The target is a DUF1858 domain-containing protein from the Parcubacteria group.

Target sequence: MKITRKTKLKEIINDEKLRTILEEFGFPCLFCPHMKSEIETLEIGYVCDNYGIDDKKLIKKLNE

Starting antibody Fv, numbered sequentially along each chain: VH: QVQLVQSGAEVKKPGSSVKVSCKASGGNFRTIVIHWVRQAPGQGLEWMGGIIIFLGKTDYNQRFKGRVTITADESTSTAYMELSSLRSEDTAVYYCARSELRSRRGGPPIYWGQGTLVTVSS VL: DIVMTQTPLSLSVTPGQPASISCRSSQSLLSEFGVNLLHWYLQKPGQSPQLLIYFASDRASGVPDRFSGSGSGTDFTLKISRVEAEDVGVYYCMQDFELPLTFGQGTKLEIK

Predicted starting complex, target first:
């Protein structure tokens, strides 16, 4: 799949490799009960913007 | 340095409300969850609710039946907990605590404020 | 709500001796990703709680290696290999598998 800033976390969270990349870039805790319903709607770009994560580097890595 | 500093002790009458503040310093305020946990004298810890700052999303313990309101002011890096319709059994130390949603293993509250004693008496 | 049950509720330990605290949850805390969402806190006298162990067995930063956690699912154990004077206080287990977050009743540890 092509991963973009608009890709929702739920679309990639079941892929262990992609989940590890998100964690390495400093994404929020994906196992927290506060976040469970939110991963269905959160977009990669929005999280990057709020966490100060370089979205271009992350998206490139996710698509490799 | 990560720090949570809470407002001072309060004495309240039954039926009134209290609003406790929690100023966060260190790190990025938008990337945290602020929890509120209370401890009645000689008792254990009770989670009241929390807020995911960048989403503005609140979650509450149903035991308080809508008496708790949690808010945050990003401009001052301060979270607030308001407990209404106070009863004598609400006498407790109220803690704010911070989860590091940015950490790889973050989730549970890791940094805690000093606590705020709220005494409810007639 | 997930009920967390600690045993014993108090311990009196001679310095240098081991201590063991049990925590049982009313349902499994093992997440779909294989992580146990069970954590241990210490509240020293007059202080705020501090995180000791997260994810059942991982020590928080700065926590001495004489503290260890084990267990999975519904049964968890905190062990102190050699109790020291600074270990006195109340120990709590806590789950964040689901909301509301819930704590055990606490285990008070004293020095004999």
């Amino acid at each position: 799949m092509k991963i973009t800033r608009k890709t929702k976390l739920k679309e990639i969270i079941n892929d262990e490799k992609l989940r590890t990349i998100l964690e390495e870039f400093g994404f929020p805790c994906l196992f927290c009960p506060h976040m469970k319903s939110e991963i269905e709607t959160l977009e990669i770009g929005y999280v990057c913007d709020n966490y100060g994560i370089d979205d271009k580097k992350l998206i490139k890595k996710l698509n490799e | 340095q990560v720090q949570l500093v809470q407002s001072g002790a309060e004495v309240k009458k039954p039926g009134s409300s209290v609003k406790v503040s929690c100023k966060a310093s260190g790190g990025n305020f938008r990337t945290i969850v602020i929890h509120w946990v209370r401890q009645a004298p000689g008792q254990g810890l009770e989670w009241m609710g929390g807020i995911i700052i960048f989403l503005g999303k609140t979650d509450y313990n149903q035991r308080f039946k809508g008496r708790v309101t949690i808010t945050a002011d990003e401009s001052t890096s301060t979270a607030y907990m308001e407990l209404s319709s106070l009863r004598s059994e609400d006498t407790a130390v109220y803690y704010c605590a911070r989860s590091e949603l940015r950490s790889r293993r973050g989730g549970p509250p890791i940094y805690w404020g000093q606590g705020t004693l709220v005494t409810v008496s007639s | 709500d997930i009920v967390m049950t600690q045993t014993p509720l108090s311990l009196s330990v001679t310095p240098g001796q081991p201590a063991s605290i049990s925590c049982r949850s009313s349902q499994s805390l093992l997440s779909e990703f294989g992580v146990n969402l069970l954590h241990w806190y210490l509240q020293k006298p007059g202080q705020s709680p501090q995180l000791l162990i997260y994810f059942a067995s991982d020590r928080a930063s700065g926590v001495p290696d004489r503290f260890s956690g084990s267990g999975s699912g519904t049964d968890f154990t905190l062990k102190i290999s050699r109790v020291e004077a600074e270990d006195v206080g109340v120990y709590y287990c806590m789950q964040d598998f689901e909301l509301p977050l819930t704590f055990g009743q606490g285990t008070k540890l004293e020095i004999k």

All structures and outcomes here come from computational prediction, with none measured in an experiment.

## Variant 1: light-chain L99M

What does light-chain L99M, in CDR-L3, do to the starting design?

Predicted binding is unchanged. Leucine rests against target P33, and methionine reaches target H34 as well, while heavy-chain R102 loses its hydrogen bond to the target Y51 backbone. Gain and loss may cancel, and the replacement is not kept.

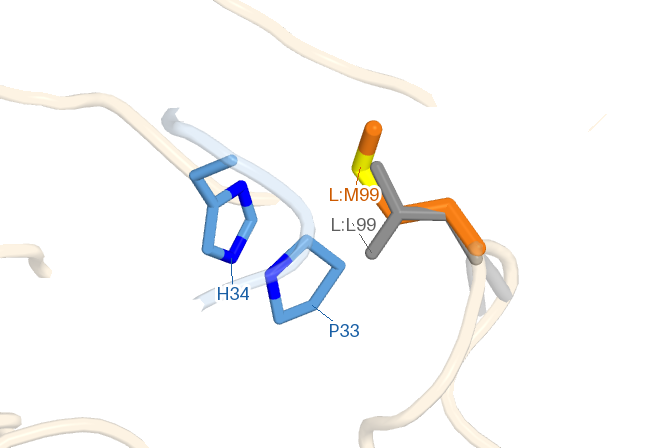
Light-chain L99M beside target P33 and H34, with the old side chain gray, the new one orange and target residues blue. The close-ups each come from a single predicted structure, whose polar contacts are dashed; only those that persist from model to model count as bonds in the text.

## Variant 2: heavy-chain F54M

How does the complex respond to heavy-chain F54M in CDR-H2?

The replacement is predicted to destabilize it. Phenylalanine lies against Y46, N50 and Y51 on a target helix, where its ring plausibly suits the tyrosines. The methionine variant cannot be placed reliably, so its contacts are unknown. F54 stays.

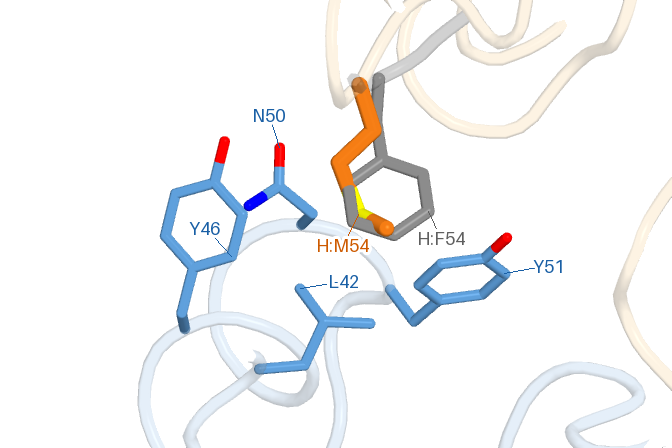
Heavy-chain F54M with target L42, Y46, N50 and Y51.

## Variant 3: light-chain L101A

What follows when light-chain L101A shortens a CDR-L3 side chain?

Predicted binding stays about the same. Leucine only grazes target P33, so there is probably little to lose when alanine makes no lasting contact. Separately, heavy-chain L101 gains contact with target M35. The start remains the best design so far.

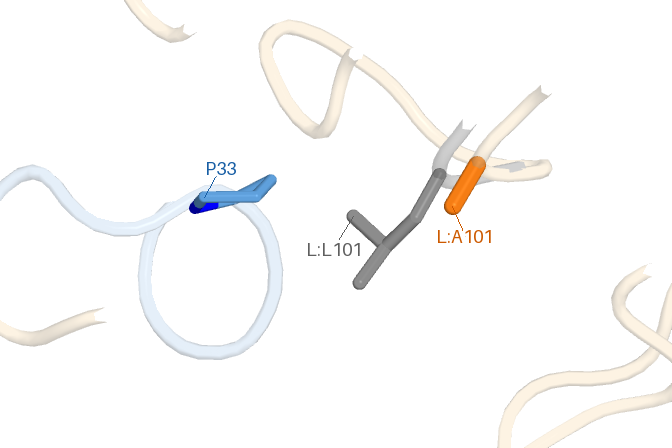
Light-chain L101A near target P33.

## Variant 4: heavy-chain F54V

How does a small, branched side chain fare in heavy-chain F54V?

Predicted binding is reduced, and the replacement is dropped. Valine is hydrophobic but may be too short to cover target Y46, N50 and Y51 as phenylalanine does. The modelled arrangement is too uncertain to confirm this.

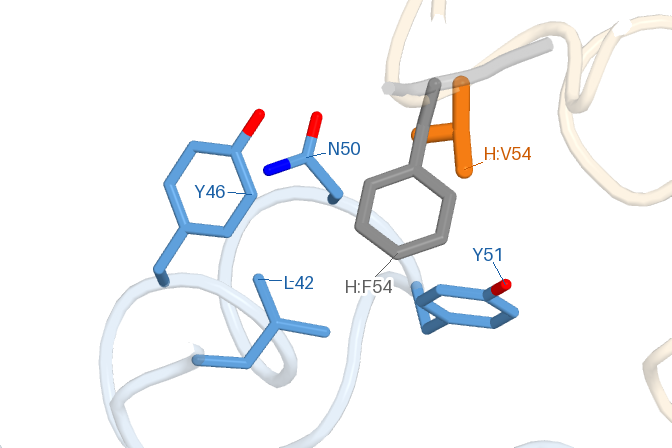
Heavy-chain F54V with target L42, Y46, N50 and Y51.

## Variant 5: heavy-chain L101D and R102P

What happens when CDR-H3 takes heavy-chain L101D and R102P together?

The pair leaves predicted binding essentially unchanged. Before, L101 touches target C32, while R102 lies against target Y51 and hydrogen-bonds to its backbone. Neither new residue holds a contact. Light-chain L37 now meets target F31, which may compensate. Neither replacement is kept.

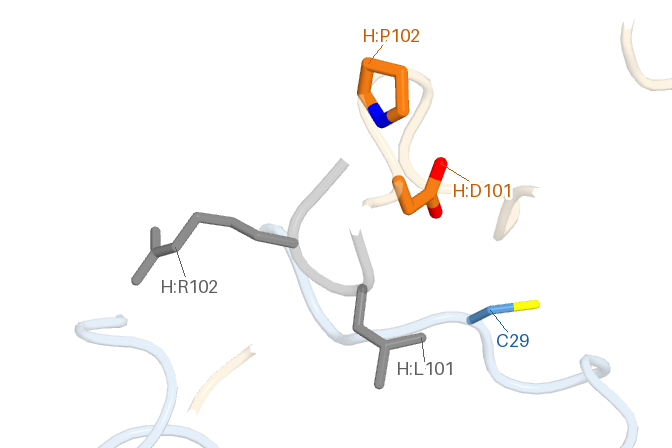
Heavy-chain L101D and R102P near target C29, with the old binder overlaid on the new pose.

## Variant 6: heavy-chain V33L and R105L

What comes of pairing heavy-chain V33L in CDR-H1 with R105L in CDR-H3?

Together they are predicted to stabilize the complex. Position 33 sits against target H34 with either side chain, and light-chain L101 now joins it there. Position 105 has no persistent contact before or after. A snugger fit around the histidine is one possible reason, but the two effects cannot be separated. This becomes the best design so far.

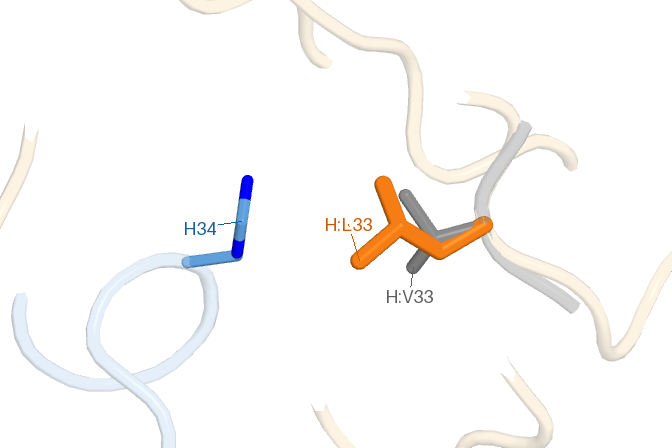
Heavy-chain V33L beside target H34.

## Variant 7: light-chain D96L

What is the effect of light-chain D96L, which trades a CDR-L3 charge for a hydrophobic group?

There is no clear change in predicted binding. Aspartate only brushes target P33, and leucine is similarly marginal against target P33 and H34. Heavy-chain I52 and L55 gain contact with target M35, and heavy-chain R104 with target E23, without evident benefit. The replacement is set aside.

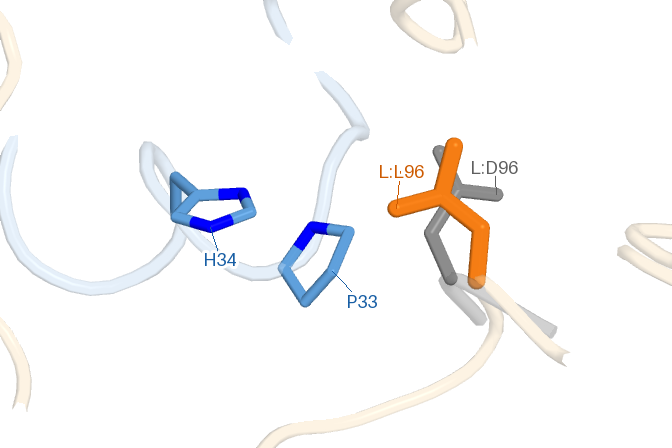
Light-chain D96L near target P33 and H34.

## Variant 8: heavy-chain R30K

How does heavy-chain R30K, an exchange of positive residues in CDR-H1, turn out?

Predicted binding is improved, and K30 is carried forward. Both side chains hydrogen-bond to target N50, whose amide oxygen can accept a bond from either. The contacts do not explain the preference for lysine.

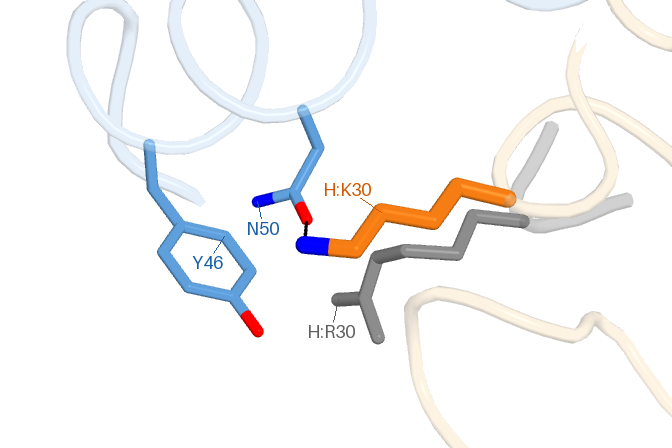
Heavy-chain R30K with target Y46 and N50.

## Variant 9: heavy-chain R102P

What does heavy-chain R102P do alone, on the best design so far?

It is predicted to destabilize the complex, so R102 stays. Arginine rests on target Y51, and proline touches target G26 and F27 too. However, the backbone hydrogen bond between heavy-chain L101 and target C29 disappears. So do the salt bridge from heavy-chain R104 to target E23 and the hydrogen bond from the heavy-chain F54 backbone to target Y46.

Proline restricts the backbone and may reshape CDR-H3. The starting design lacks these bonds, which could explain why proline is tolerated alongside L101D in variant 5.

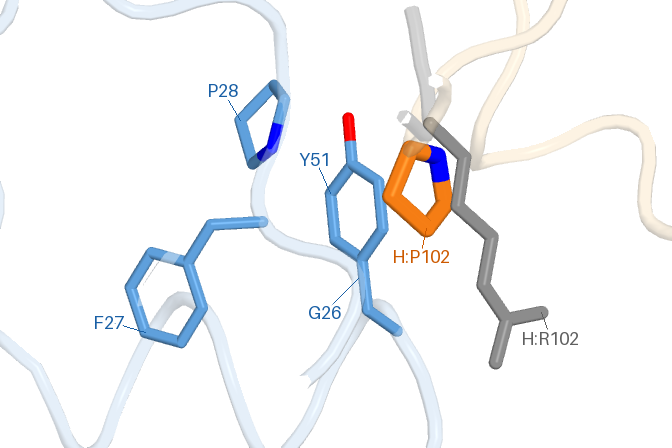
Heavy-chain R102P with target G26, F27, P28 and Y51.

## Variant 10: heavy-chain L101M and I110D

Where do heavy-chain L101M and I110D, both in CDR-H3, take the design?

They improve predicted binding, and both are kept. Methionine preserves leucine's contact with target P28 and its backbone hydrogen bond with target C29, and adds packing against target C29 and M35. Its longer, flexible side chain may suit this sulfur-rich, nonpolar patch. Position 110 has no sustained contact either way.

Elsewhere, heavy-chain F54 gains target P28 and heavy-chain L55 loses target L42. This variant alone cannot divide the credit.

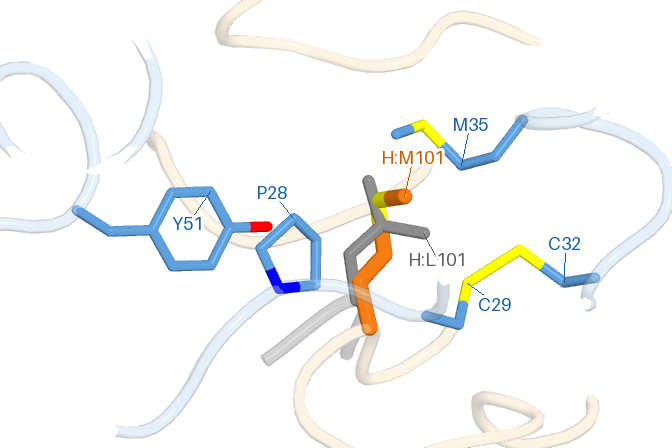
Heavy-chain L101M among target P28, C29, C32, M35 and Y51.

## Variant 11: heavy-chain K57T and light-chain F97I

What results from heavy-chain K57T in CDR-H2 plus light-chain F97I in CDR-L3?

Predicted binding holds level, and neither is adopted. Lysine hydrogen-bonds to the target H34 backbone, whereas threonine bonds to target E38, which both residues lie against. One polar contact may substitute for the other. Light-chain position 97 only skims target P33 in both cases. Heavy-chain L55 regains target L42, while the heavy-chain T31 backbone loses a hydrogen bond to target Y51.

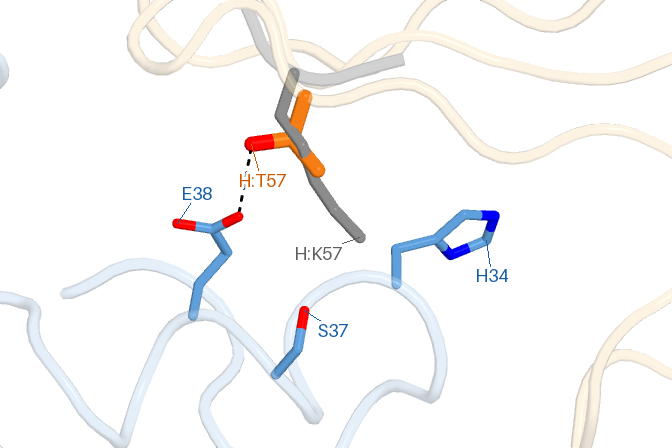
Heavy-chain K57T with target H34, S37 and E38.

## Variant 12: heavy-chain M101L

What if heavy-chain M101L restores leucine while D110 remains?

Predicted binding is reduced. Leucine retains the contact with target P28 and the backbone bond with target C29, but gives up packing against C29 and M35. New contacts from heavy-chain F54 to target L42 and heavy-chain L55 to target M35 apparently do not compensate. This isolates a contribution from methionine, probably through its reach, and M101 stays.

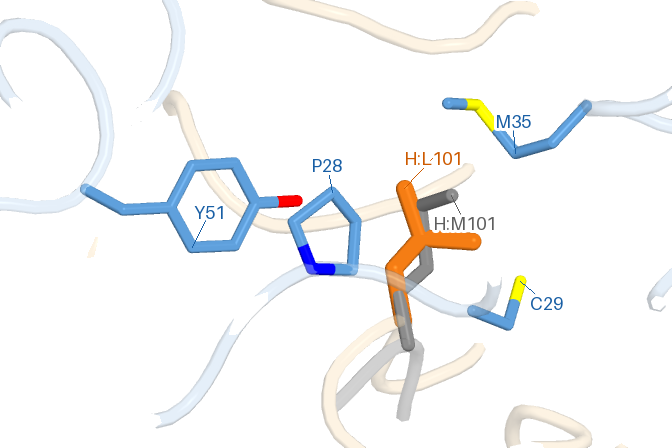
Heavy-chain M101L with target P28, C29, M35 and Y51.

## Variant 13: heavy-chain L33Q and R104T

How do two neutral polar residues fare, introduced by heavy-chain L33Q in CDR-H1 and R104T in CDR-H3?

They are predicted to destabilize the complex greatly, and both are discarded. Glutamine keeps leucine's contact with target H34 and adds a hydrogen bond to it. R104, though near the like charge of target R19, forms a salt bridge with target E23, lies against E23 and F31, and pairs backbones with F31. Threonine instead hydrogen-bonds to E23 and shifts its packing and backbone pairing to target L30.

Heavy-chain M101 also loses packing against target P28 and C29, and heavy-chain T31 its bond to target Y51, although heavy-chain L55 gains target M35 and L42. The cost could lie in the lost salt bridge, a shifted loop or the polar residue at position 33.

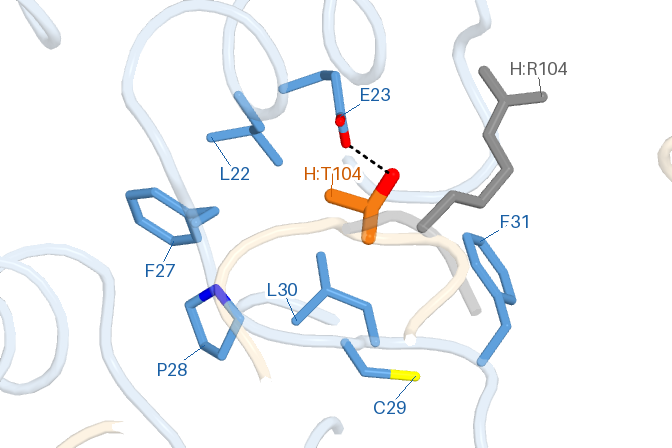
Heavy-chain R104T with target E23, P28, C29, L30 and F31.

## Variant 14: light-chain D96A

What does trimming the CDR-L3 aspartate with light-chain D96A do?

It is predicted to stabilize the complex, giving a new best design so far. Like aspartate, alanine scarcely reaches target P33. Light-chain L101 gains contact with target H34, while heavy-chain T31 loses its backbone bond to target Y51 and heavy-chain R104 its packing against target F31.

Leucine at this position makes no clear difference in variant 7, on an earlier design, so small size may matter beyond removing the charge. The contacts leave the cause unsettled.

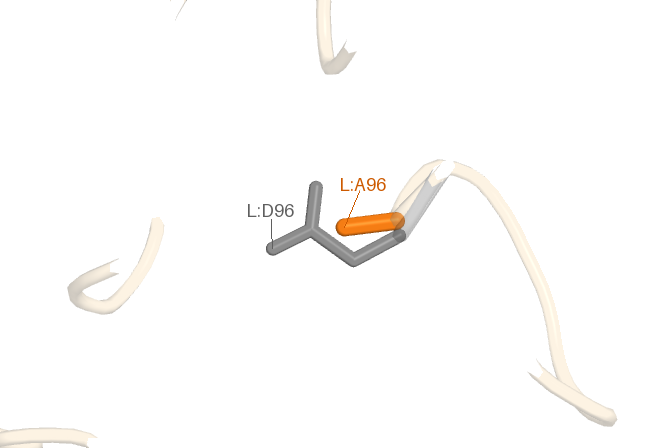
Light-chain D96A, with no target residue close enough to be drawn.

## Variant 15: heavy-chain F54T and L105I

What is the outcome of heavy-chain F54T in CDR-H2 with L105I in CDR-H3?

Predicted binding is sharply reduced, and neither is kept. Phenylalanine spans target P28, Y46, N50 and Y51, while threonine reaches only N50 and Y51. L105 by now rests against target F31, but isoleucine merely brushes target C29, F31 and C32.

Heavy-chain K30 and T31 also lose their hold on target N50 and Y51, respectively. Heavy-chain L55 gains target M35 and Y51, and heavy-chain R104 regains F31. Harm from losing the ring would fit variants 2 and 4, though L105I may contribute.

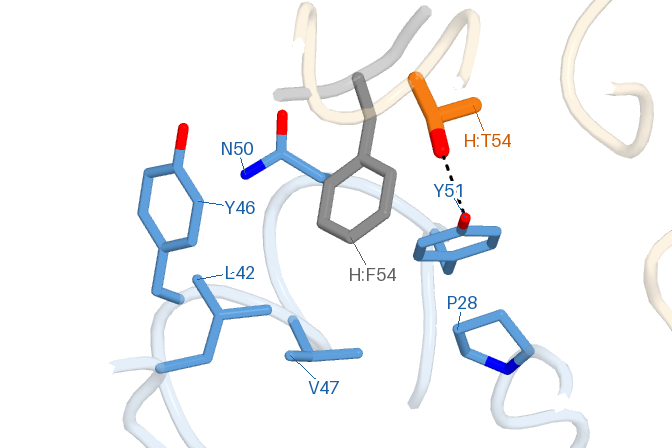
Heavy-chain F54T with target P28, Y46, N50 and Y51.

## Variant 16: heavy-chain I52Q

How does the design respond when heavy-chain I52Q puts an amide in CDR-H2?

A large destabilization of the complex is predicted, so I52 stays. Isoleucine lies against target H34 and M35. Glutamine keeps the H34 contact and hydrogen-bonds to its backbone, but loses M35. Heavy-chain K57 loses its own bond to that backbone and light-chain L101 its contact with H34, while heavy-chain R102 gains target G26. The design seems to exchange one hydrogen bond for another at the expense of nonpolar packing.

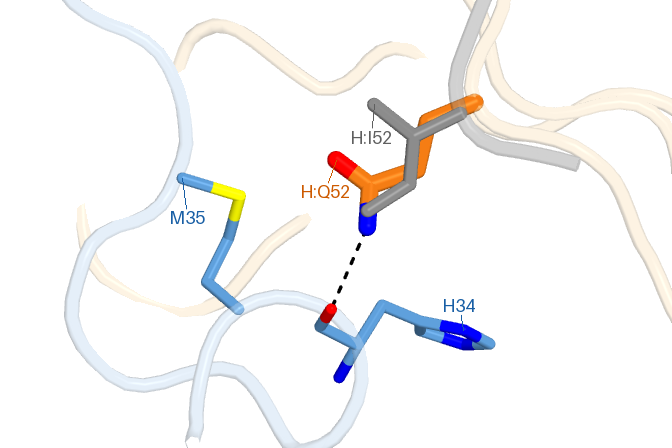
Heavy-chain I52Q beside target H34 and M35.

## The best design and what the predictions favor

Variant 14 is the best overall, with predicted binding greatly improved over the start. It carries heavy-chain R30K, V33L, L101M, R105L and I110D, and light-chain D96A, and its interface is modelled with confidence.

Final sequence: VH: QVQLVQSGAEVKKPGSSVKVSCKASGGNFKTILIHWVRQAPGQGLEWMGGIIIFLGKTDYNQRFKGRVTITADESTSTAYMELSSLRSEDTAVYYCARSEMRSRLGGPPDYWGQGTLVTVSS VL: DIVMTQTPLSLSVTPGQPASISCRSSQSLLSEFGVNLLHWYLQKPGQSPQLLIYFASDRASGVPDRFSGSGSGTDFTLKISRVEAEDVGVYYCMQAFELPLTFGQGTKLEIK

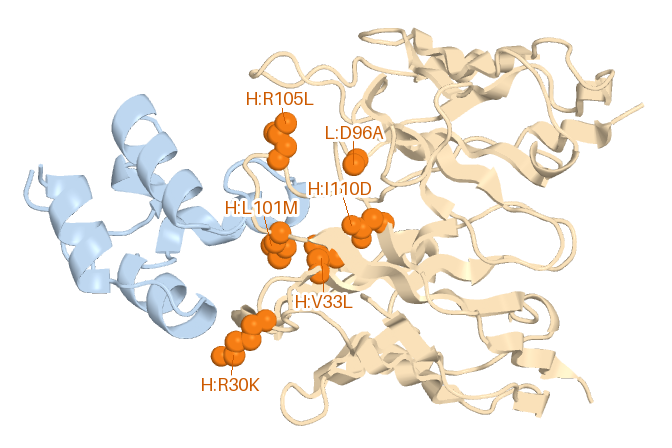
The whole final complex, with the target pale blue, the binder pale orange and side chains that differ from the start as orange spheres.

The predictions favor a largely hydrophobic interface carried by the heavy chain: aromatic F54 against target P28, Y46, N50 and Y51, nonpolar I52 against target H34 and M35, and long, flexible M101 across target P28, C29 and M35. Heavy-chain L33 and L105 cover target H34 and F31, though both are tested only in paired replacements.

Around this core, they favor heavy-chain K30 at target N50, a small alanine at light-chain position 96, and a CDR-H3 that keeps its backbone bonds to target C29 and F31 and its R104 salt bridge to target E23.

They disfavor removing the ring at heavy-chain position 54, glutamine at 52, proline at 102 once the loop's bonds have formed, and L33Q combined with R104T. A new hydrogen bond is not expected to be enough when it displaces existing packing.